# Fitting a minibinder to an arsenate reductase

The binder covers a patch of two helices and their connecting loop, where glutamates surround a few nonpolar side chains. This surface belongs to a glutaredoxin-dependent arsenate reductase from Bacteroidota.

Target sequence: MVVYHNPKCRKSRAGLEYVRKHDPSATVVEYIREGISPEEVKKLISMLGIRPVELVRTQEDYYRENLKDTHPSDEEWYHILAENPRLIRRPVVVSNGKAVIADPPEKAGIFFNNQ

Starting minibinder: SKKLKEAIKKIKRAQIILIALRADGKVASSDPDKVGRIAKEIKKLAGKSKLLKKVVKLLREVVKLFREGDPKNAKKIKRKIKEITRLKKKAAKA

Structure prediction before any mutation:
């Protein structure tokens, strides 16, 4: 299980705390600090089952000033998000080829509630 | 103005293409040409605007650096793209 995490983000910390209570061995990826490739962004979007724009924090000034109404292609979105990882909604929890945006944290419960 | 708004929209489009082009490390013959054509369109809209003329110059320099294909240009390209963003913001507030 992998958690894509921004430690400066309150929502990301809450989601990670939830996951750690259920799986203490979960791997944490600090994707802003470590970087994230366009290929990895594409994989996340595919596992989430969403359109790329749905992974975007549209409240960010960068989005409003540079991206709104530009209609990027999917491939362009992968590169935009890789170059500007602060735009990525977080935390993203990945398990067994499936992913969820754990905001609220309980959305990650789908990985643990099969008892 | 209408011309300024249109020029800003074209700068945004060029920057999106440059993000993809920079990340792949590839120079597709059509992608640098697309940025070059957008720079010509911005020049037609610029009139006597020093800010927009400087954006056009930077876009042309970035196209040249991409066409060279030298990975050592990556930092230069990144700095020039940042300056384009700064000038775009300044022009939009004018």
């Amino acid at each position: 299980m992998v958690v894509y995490h921004n430690p400066k983000c309150r929502k990301s910390r809450a989601g990670l705390e939830y996951v750690r209570k259920h799986d203490p061995s979960a791997t944490v990826v600090e994707y802003i600090r470590e970087g994230i490739s366009p290929e990895e962004v594409k994989k996340l979007i595919s596992m989430l089952g969403i359109r790329p724009v749905e992974l975007v924090r549209t409240q960010e000034d960068y989005y409003r000033e540079n991206l709104k109404d530009t209609h990027p292609s999917d491939e362009e979105w992968y590169h935009i998000l890789a170059e500007n990882p602060r735009l990525i909604r977080r935390p993203v929890v990945v398990s067994n080829g499936k992913a969820v945006i754990a905001d609220p944290p309980e959305k990650a419960g789908i990985f643990f509630n099969n008892q | 103005s209408k011309k300024l708004k249109e020029a800003i929209k074209k700068i945004k489009r060029a920057q999106i293409i440059l993000i993809a082009l920079r990340a792949d490390g590839k120079v597709a013959s059509s992608d640098p040409d697309k940025v070059g054509r957008i720079a010509k369109e911005i020049k037609k809209l610029a009139g006597k605007s020093k800010l927009l003329k400087k954006v056009v110059k930077l876009l042309r320099e970035v196209v040249k650096l991409f066409r060279e294909g030298d990975p050592k240009n990556a930092k230069k390209i990144k700095r020039k793209i940042k300056e384009i963003t700064r000038l775009k913001k300044k022009a939009a507030k004018a």

The 94-residue binder meets the target through its helices 1 and 4. Each trial alters the current lead, the best design so far, and is compared with it. All structures and outcomes here are computed, not measured, however believable they seem.

## Trial 1: I16M/R22L

What do methionine and leucine do in helix 1?

Prediction: I16M/R22L is severely damaging, leaving no reliable pose. In the lead, I16 nestles against target L67, T70, E76 and I80, while R22 forms a salt bridge with target E83. Either replacement could be responsible.

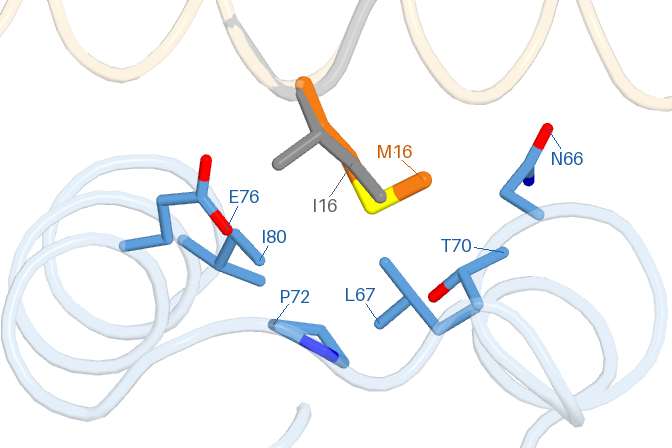
I16M overlaid on the earlier pose near target L67 and I80, with the old side chain gray, the new orange and target residues blue. In every panel, a dashed line is a polar contact in that particular model; the text goes by what most predictions agree on, which may be fewer bonds.

## Trial 2: K12Y/I17R

Does helix 1 suit tyrosine and arginine here?

Prediction: Very damaging, with no dependable placement. K12 hydrogen-bonds to the target's E65 backbone and rests against N66 and T70, an arrangement a rigid ring may struggle to copy. I17 only grazes target E76.

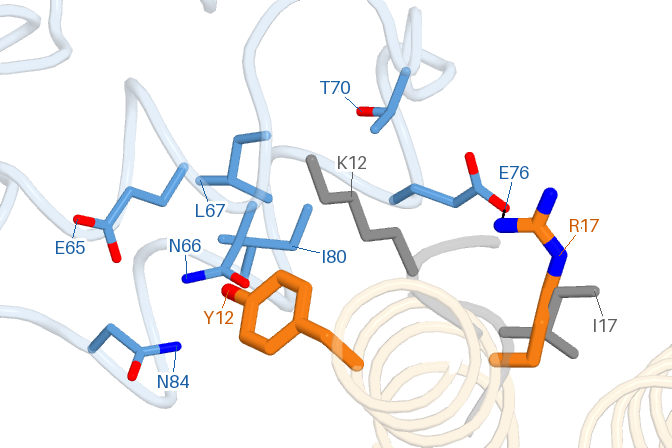
K12Y/I17R near target E65, N66, T70 and E76.

## Trial 3: K12M/I16L

What if both new side chains are nonpolar?

Prediction: The pair is strongly damaging, and the pose becomes uncertain. Methionine lacks K12's hydrogen-bond donor, and leucine branches differently from I16. Either difference could matter.

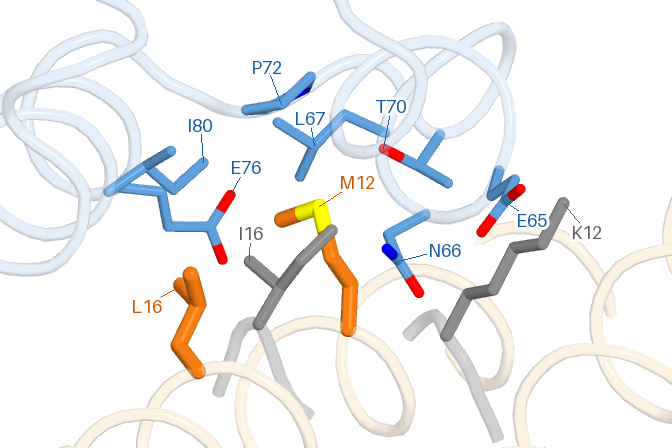
K12M/I16L near target E65, L67 and I80.

## Trial 4: R13K/I16N/R22N

How do three polar replacements in helix 1 fare?

Prediction: They are heavily damaging, yielding no trustworthy complex. R13 hydrogen-bonds to the target's T70 backbone and pairs with E76. Lysine keeps its charge but changes its geometry, while the asparagines remove I16's nonpolar bulk and R22's charge.

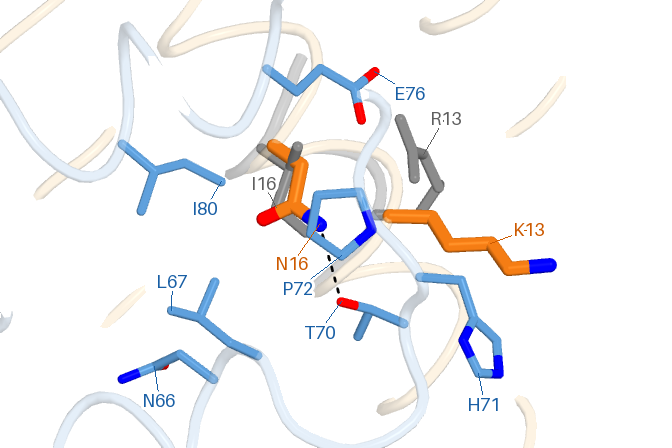
R13K and I16N near target L67, T70 and E76.

## Trial 5: I16T

Can threonine, also branched near the backbone, stand in for isoleucine?

Prediction: I16T alone is severely damaging, and the binder finds no convincing position. A smaller, more polar side chain probably covers target L67 and I80 poorly.

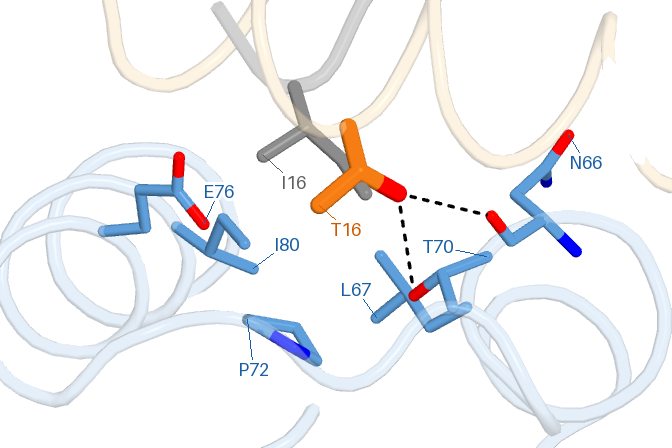
I16T near target L67, T70 and I80.

## Trial 6: K12R/K89E

What follows from keeping a charge in helix 1 and reversing one in helix 4?

Prediction: Major damage, with the pose unresolved. K89 forms a salt bridge with target E65, which glutamate would probably repel. Arginine may also fit K12's place poorly.

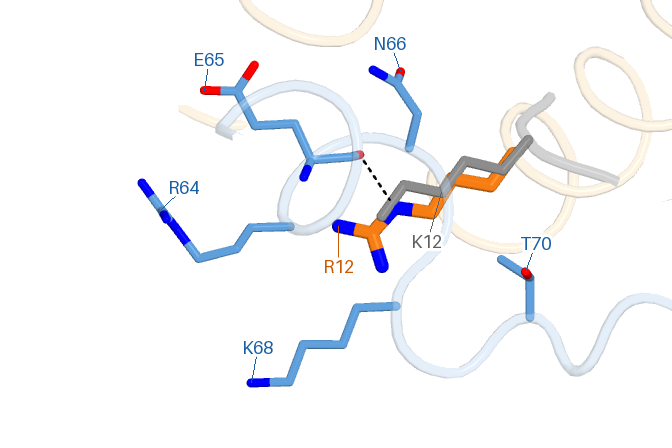
K12R near target E65, N66 and T70.

## Trial 7: R22Q

What does a neutral amide do at position 22?

Prediction: R22Q is advantageous and becomes the current lead. The salt bridge with target E83 disappears, and glutamine makes no lasting contact. That bridge appears dispensable, though the contacts do not explain the gain.

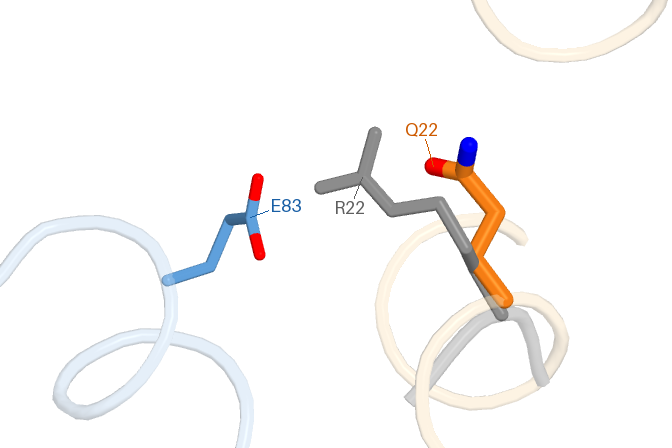
R22Q near target E83.

## Trial 8: A20Y

How does a large ring compare with alanine in helix 1?

Prediction: Here A20Y is very damaging, with no credible pose. A20 lies against target H79, and tyrosine may be too bulky in these surroundings.

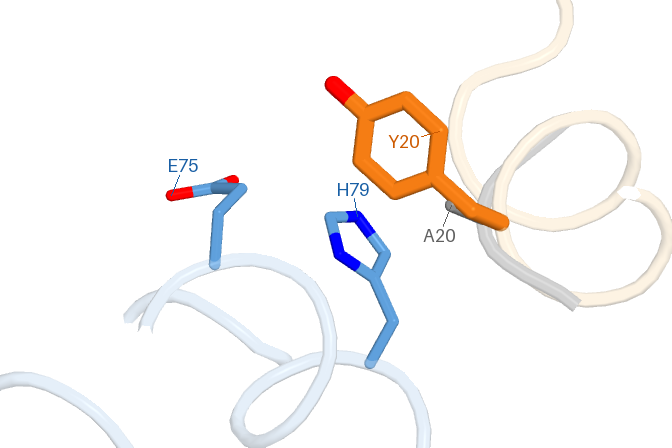
A20Y overlaid on the earlier pose near target E75 and H79.

## Trial 9: K88H

Can histidine take this lysine's place in helix 4?

Prediction: K88H proves strongly damaging, leaving the placement in doubt. K88 hydrogen-bonds to target N66, which the shorter histidine may not reach.

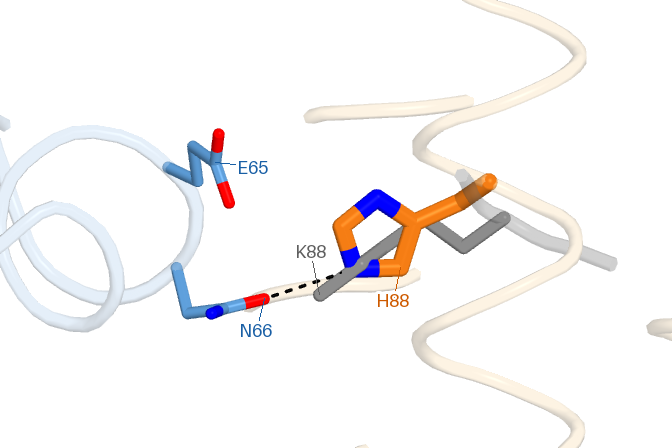
K88H near target E65 and N66.

## Trial 10: Q15R/D24K

What does more positive charge on helix 1 bring?

Prediction: The pair is damaging, although contacts grow. Q15 only brushed target N66, whereas R15 lies against it and hydrogen-bonds to it and Y62. K24 skims target H79, where D24 had no steady partner, and K88 gains a bond to the target's E65 backbone. These additions leave the setback unexplained.

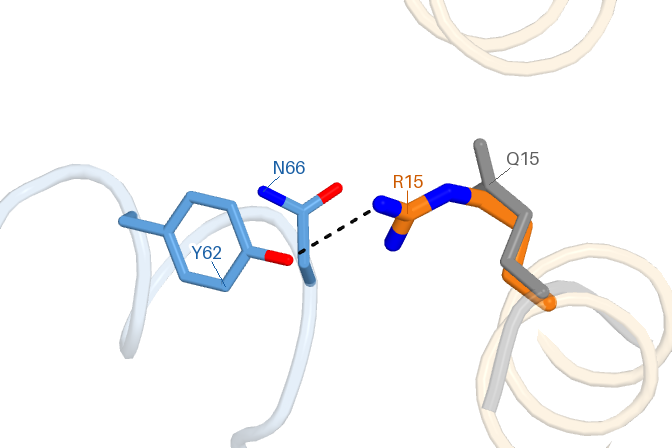
Q15R near target Y62 and N66.

## Trial 11: K12N/K88R

How does the binder take to asparagine and arginine in place of lysines?

Prediction: The combination is severely damaging, and no clear pose emerges. Asparagine may fall short of the target's E65 backbone, while arginine alters the group offered to N66.

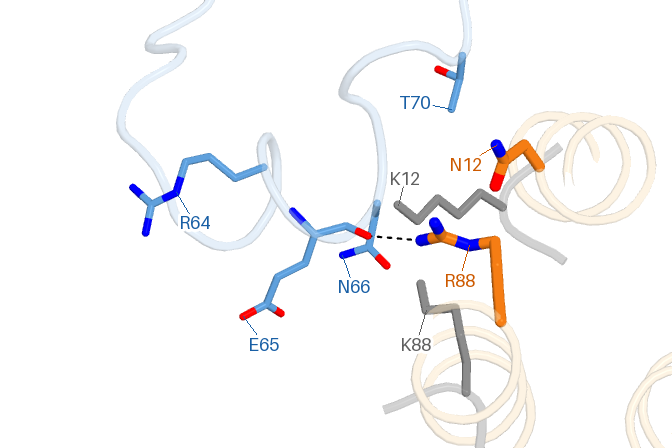
K12N/K88R near target E65, N66 and T70.

## Trial 12: Q15R/A23G/D24K

What happens when glycine joins the replacements of trial 10?

Prediction: This set is advantageous, and all three enter the current lead. R15, K24 and K88 behave as in trial 10, while binder K78 gains a salt bridge with target E83. Only A23G separates the two trials, so it makes the difference here. Like A23, G23 just grazes target H79; losing the methyl group may let the binder settle differently.

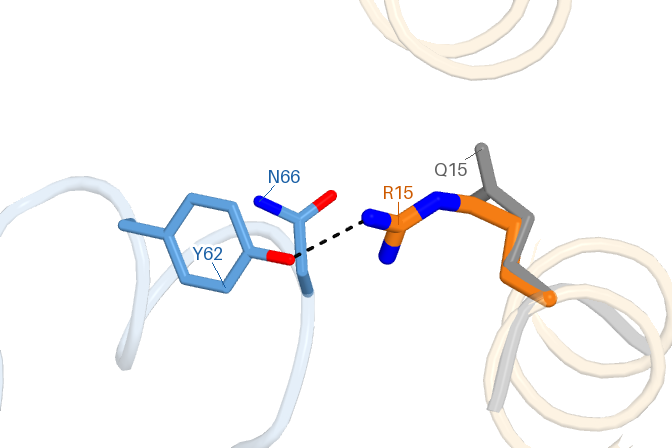
Q15R near target Y62 and N66.

## Trial 13: A20Y/Q22K

How does tyrosine fare in this lead, alongside lysine?

Prediction: A20Y/Q22K is advantageous and is carried forward. Y20 extends alanine's contact with target H79 to E75 and E76. K22 bridges to target E83, while K78 loses that bridge and I19 leaves target I80. G23, a helical turn away, may make room that the ring lacked in trial 8, but other residues differ too.

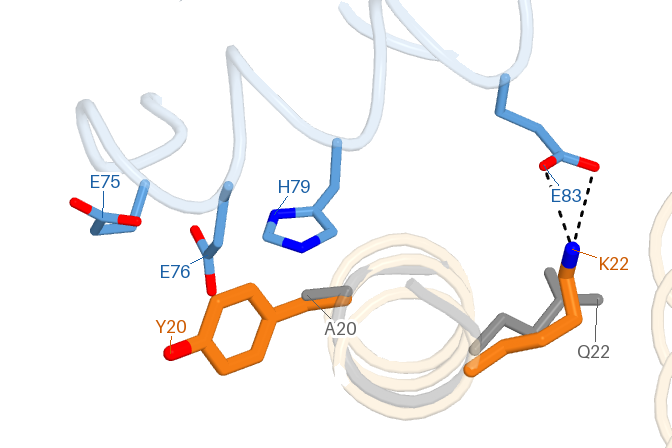
A20Y/Q22K near target E75, E76, H79 and E83.

## Trial 14: K88Y

What does tyrosine do in helix 4?

Prediction: K88Y is tolerated, changing little, so the lead keeps lysine. Y88 retains the hydrogen bond to target N66 but loses the one to the E65 backbone, and I19 slips off target E83. Reaching N66 may matter more here than charge.

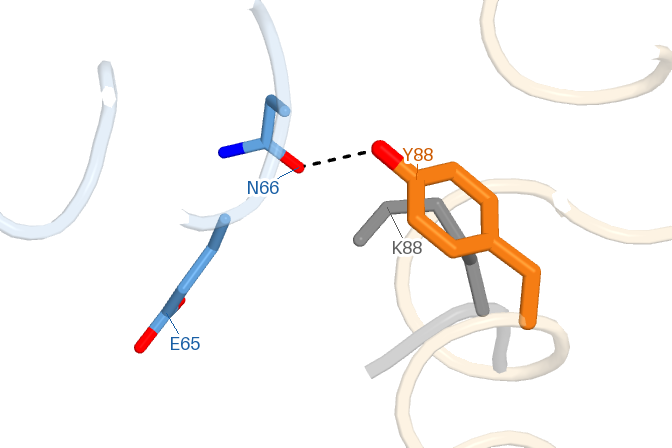
K88Y near target E65 and N66.

## Trial 15: R15A/I17L

How do alanine and leucine suit helix 1?

Prediction: They are advantageous, giving a new current lead. A15 gives up arginine's contacts with target Y62 and N66, L17 grazes target E76 as isoleucine did, and K89 now also leans against target E65. R15's contacts appear unnecessary, though neither replacement earns separate credit.

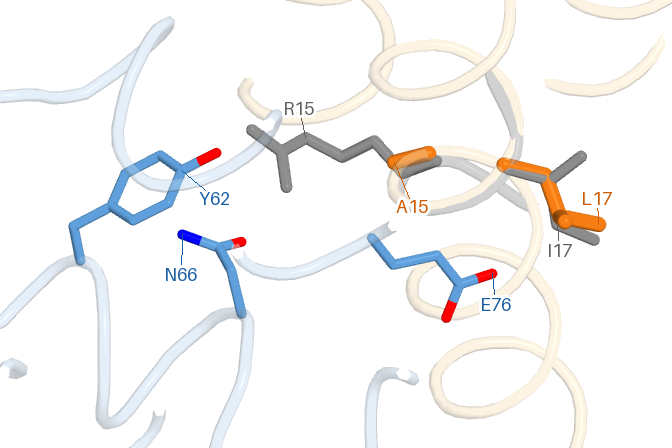
R15A/I17L near target Y62, N66 and E76.

## Trial 16: R13L/K24R/K88L

What comes of two leucines and an arginine?

Prediction: Severe damage, without a reliable pose. Leucine cannot reproduce R13's polar links to target T70 and E76, or K88's to E65 and N66. K24 only skims target H79, making its replacement a less likely cause.

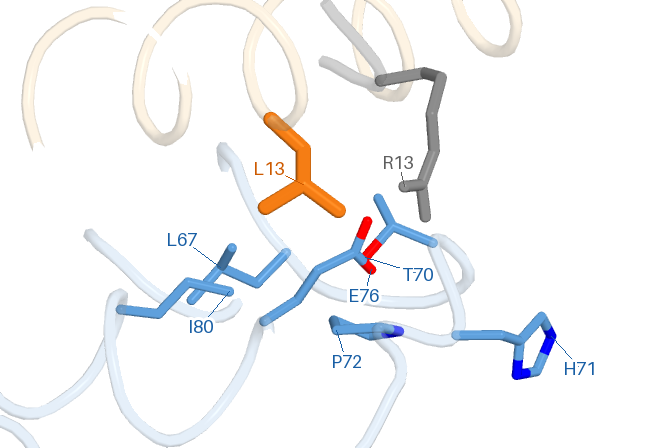
R13L near target T70, P72 and E76.

## Trial 17: R13H/K24L/K88E

Do histidine, leucine and glutamate suit the same positions?

Prediction: This trio is very damaging, and the placement is uncertain. H13 may not span the target's T70 backbone and E76, L24 removes a charge, and E88 puts an acid near target E65.

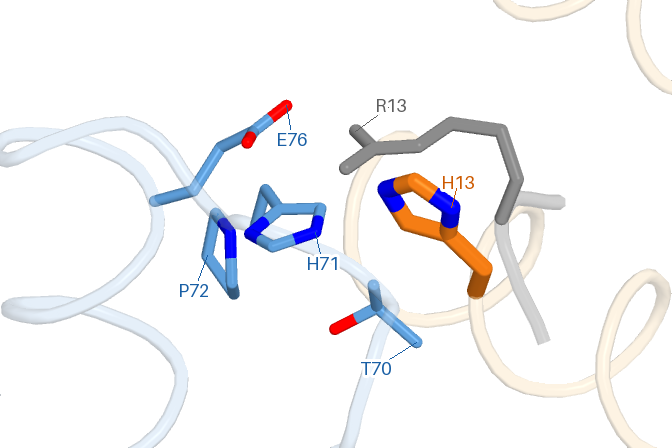
R13H near target T70 and E76.

## Trial 18: I16L/K88R

What about conservative replacements in both helices?

Prediction: I16L/K88R is strongly damaging, although the binder still docks. R88 preserves lysine's hydrogen bonds. L16 keeps target L67, T70 and I80 but trades E76 for P72, while K12 loses its packing against target N66 and I19 against H79. Leucine's shape may unsettle its neighbors, though it is not tested alone.

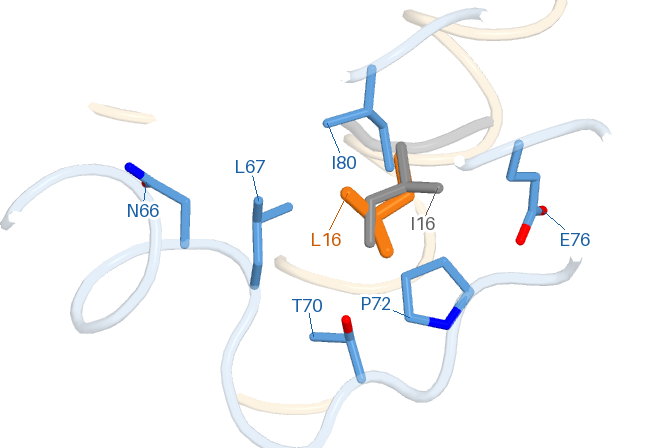
I16L near target L67, P72, E76 and I80.

## Trial 19: I19L/K22A/K88Y

What if leucine and alanine accompany tyrosine at 88?

Prediction: The set is heavily damaging, with no settled pose. I19 lies against target H79 and E83, and alanine cannot keep K22's bridge to E83. K88Y was tolerated earlier, so suspicion falls on the helix 1 replacements.

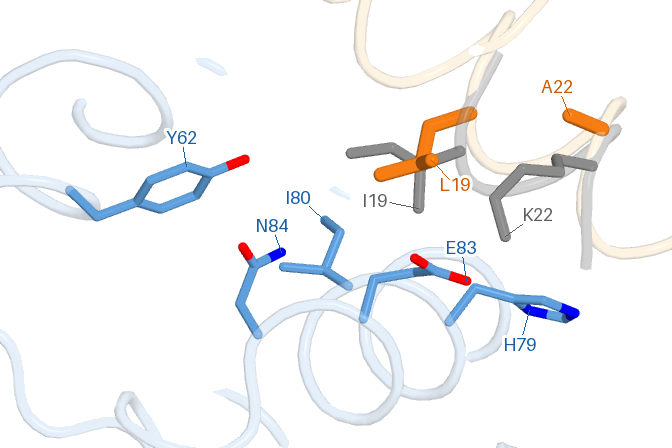
I19L/K22A near target H79, I80 and E83.

## The final design

The lead from trial 15 is best overall. It carries Q15A/I17L/A20Y/R22K/A23G/D24K and is predicted to be strongly advantageous over the start, with a confidently modelled interface.

Final sequence: SKKLKEAIKKIKRAAILLIYLKGKGKVASSDPDKVGRIAKEIKKLAGKSKLLKKVVKLLREVVKLFREGDPKNAKKIKRKIKEITRLKKKAAKA

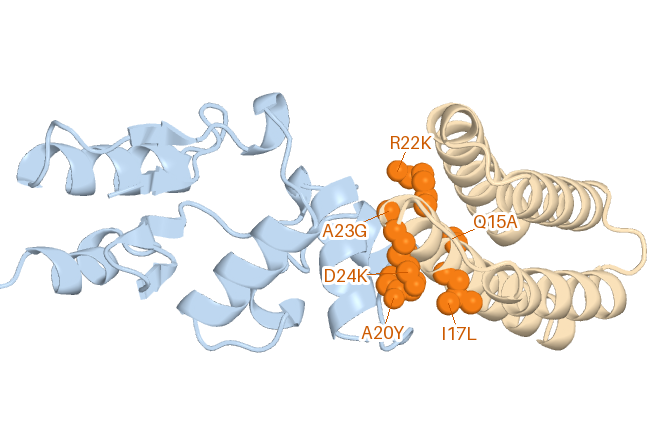
The final complex, with the target pale blue, the binder pale orange and side chains that differ from the start as orange spheres.

## What this target wants

The predictions favor a nonpolar center ringed by long, positive side chains. Binder I16 covers target L67 and I80, and every variant replacing it fares much worse. I19 and Y20 extend the packing across target H79, although tyrosine succeeds only in a design that includes G23.

Around that center, the predictions favor keeping K12 for the target's E65 backbone, R13 for its T70 backbone and E76, and K89 for E65, though these were only replaced in combinations. Position 88 appears to need a long hydrogen-bond donor that reaches target N66, such as lysine or tyrosine. K22 and K78 pair with target E83 in the final model, but glutamine also serves at 22, and position 15 can stay small.

The predictions argue against shrinking or reshaping I16, shortening the donors at the rim, and placing acids near target E65. Extra contacts alone do not ensure better predicted binding.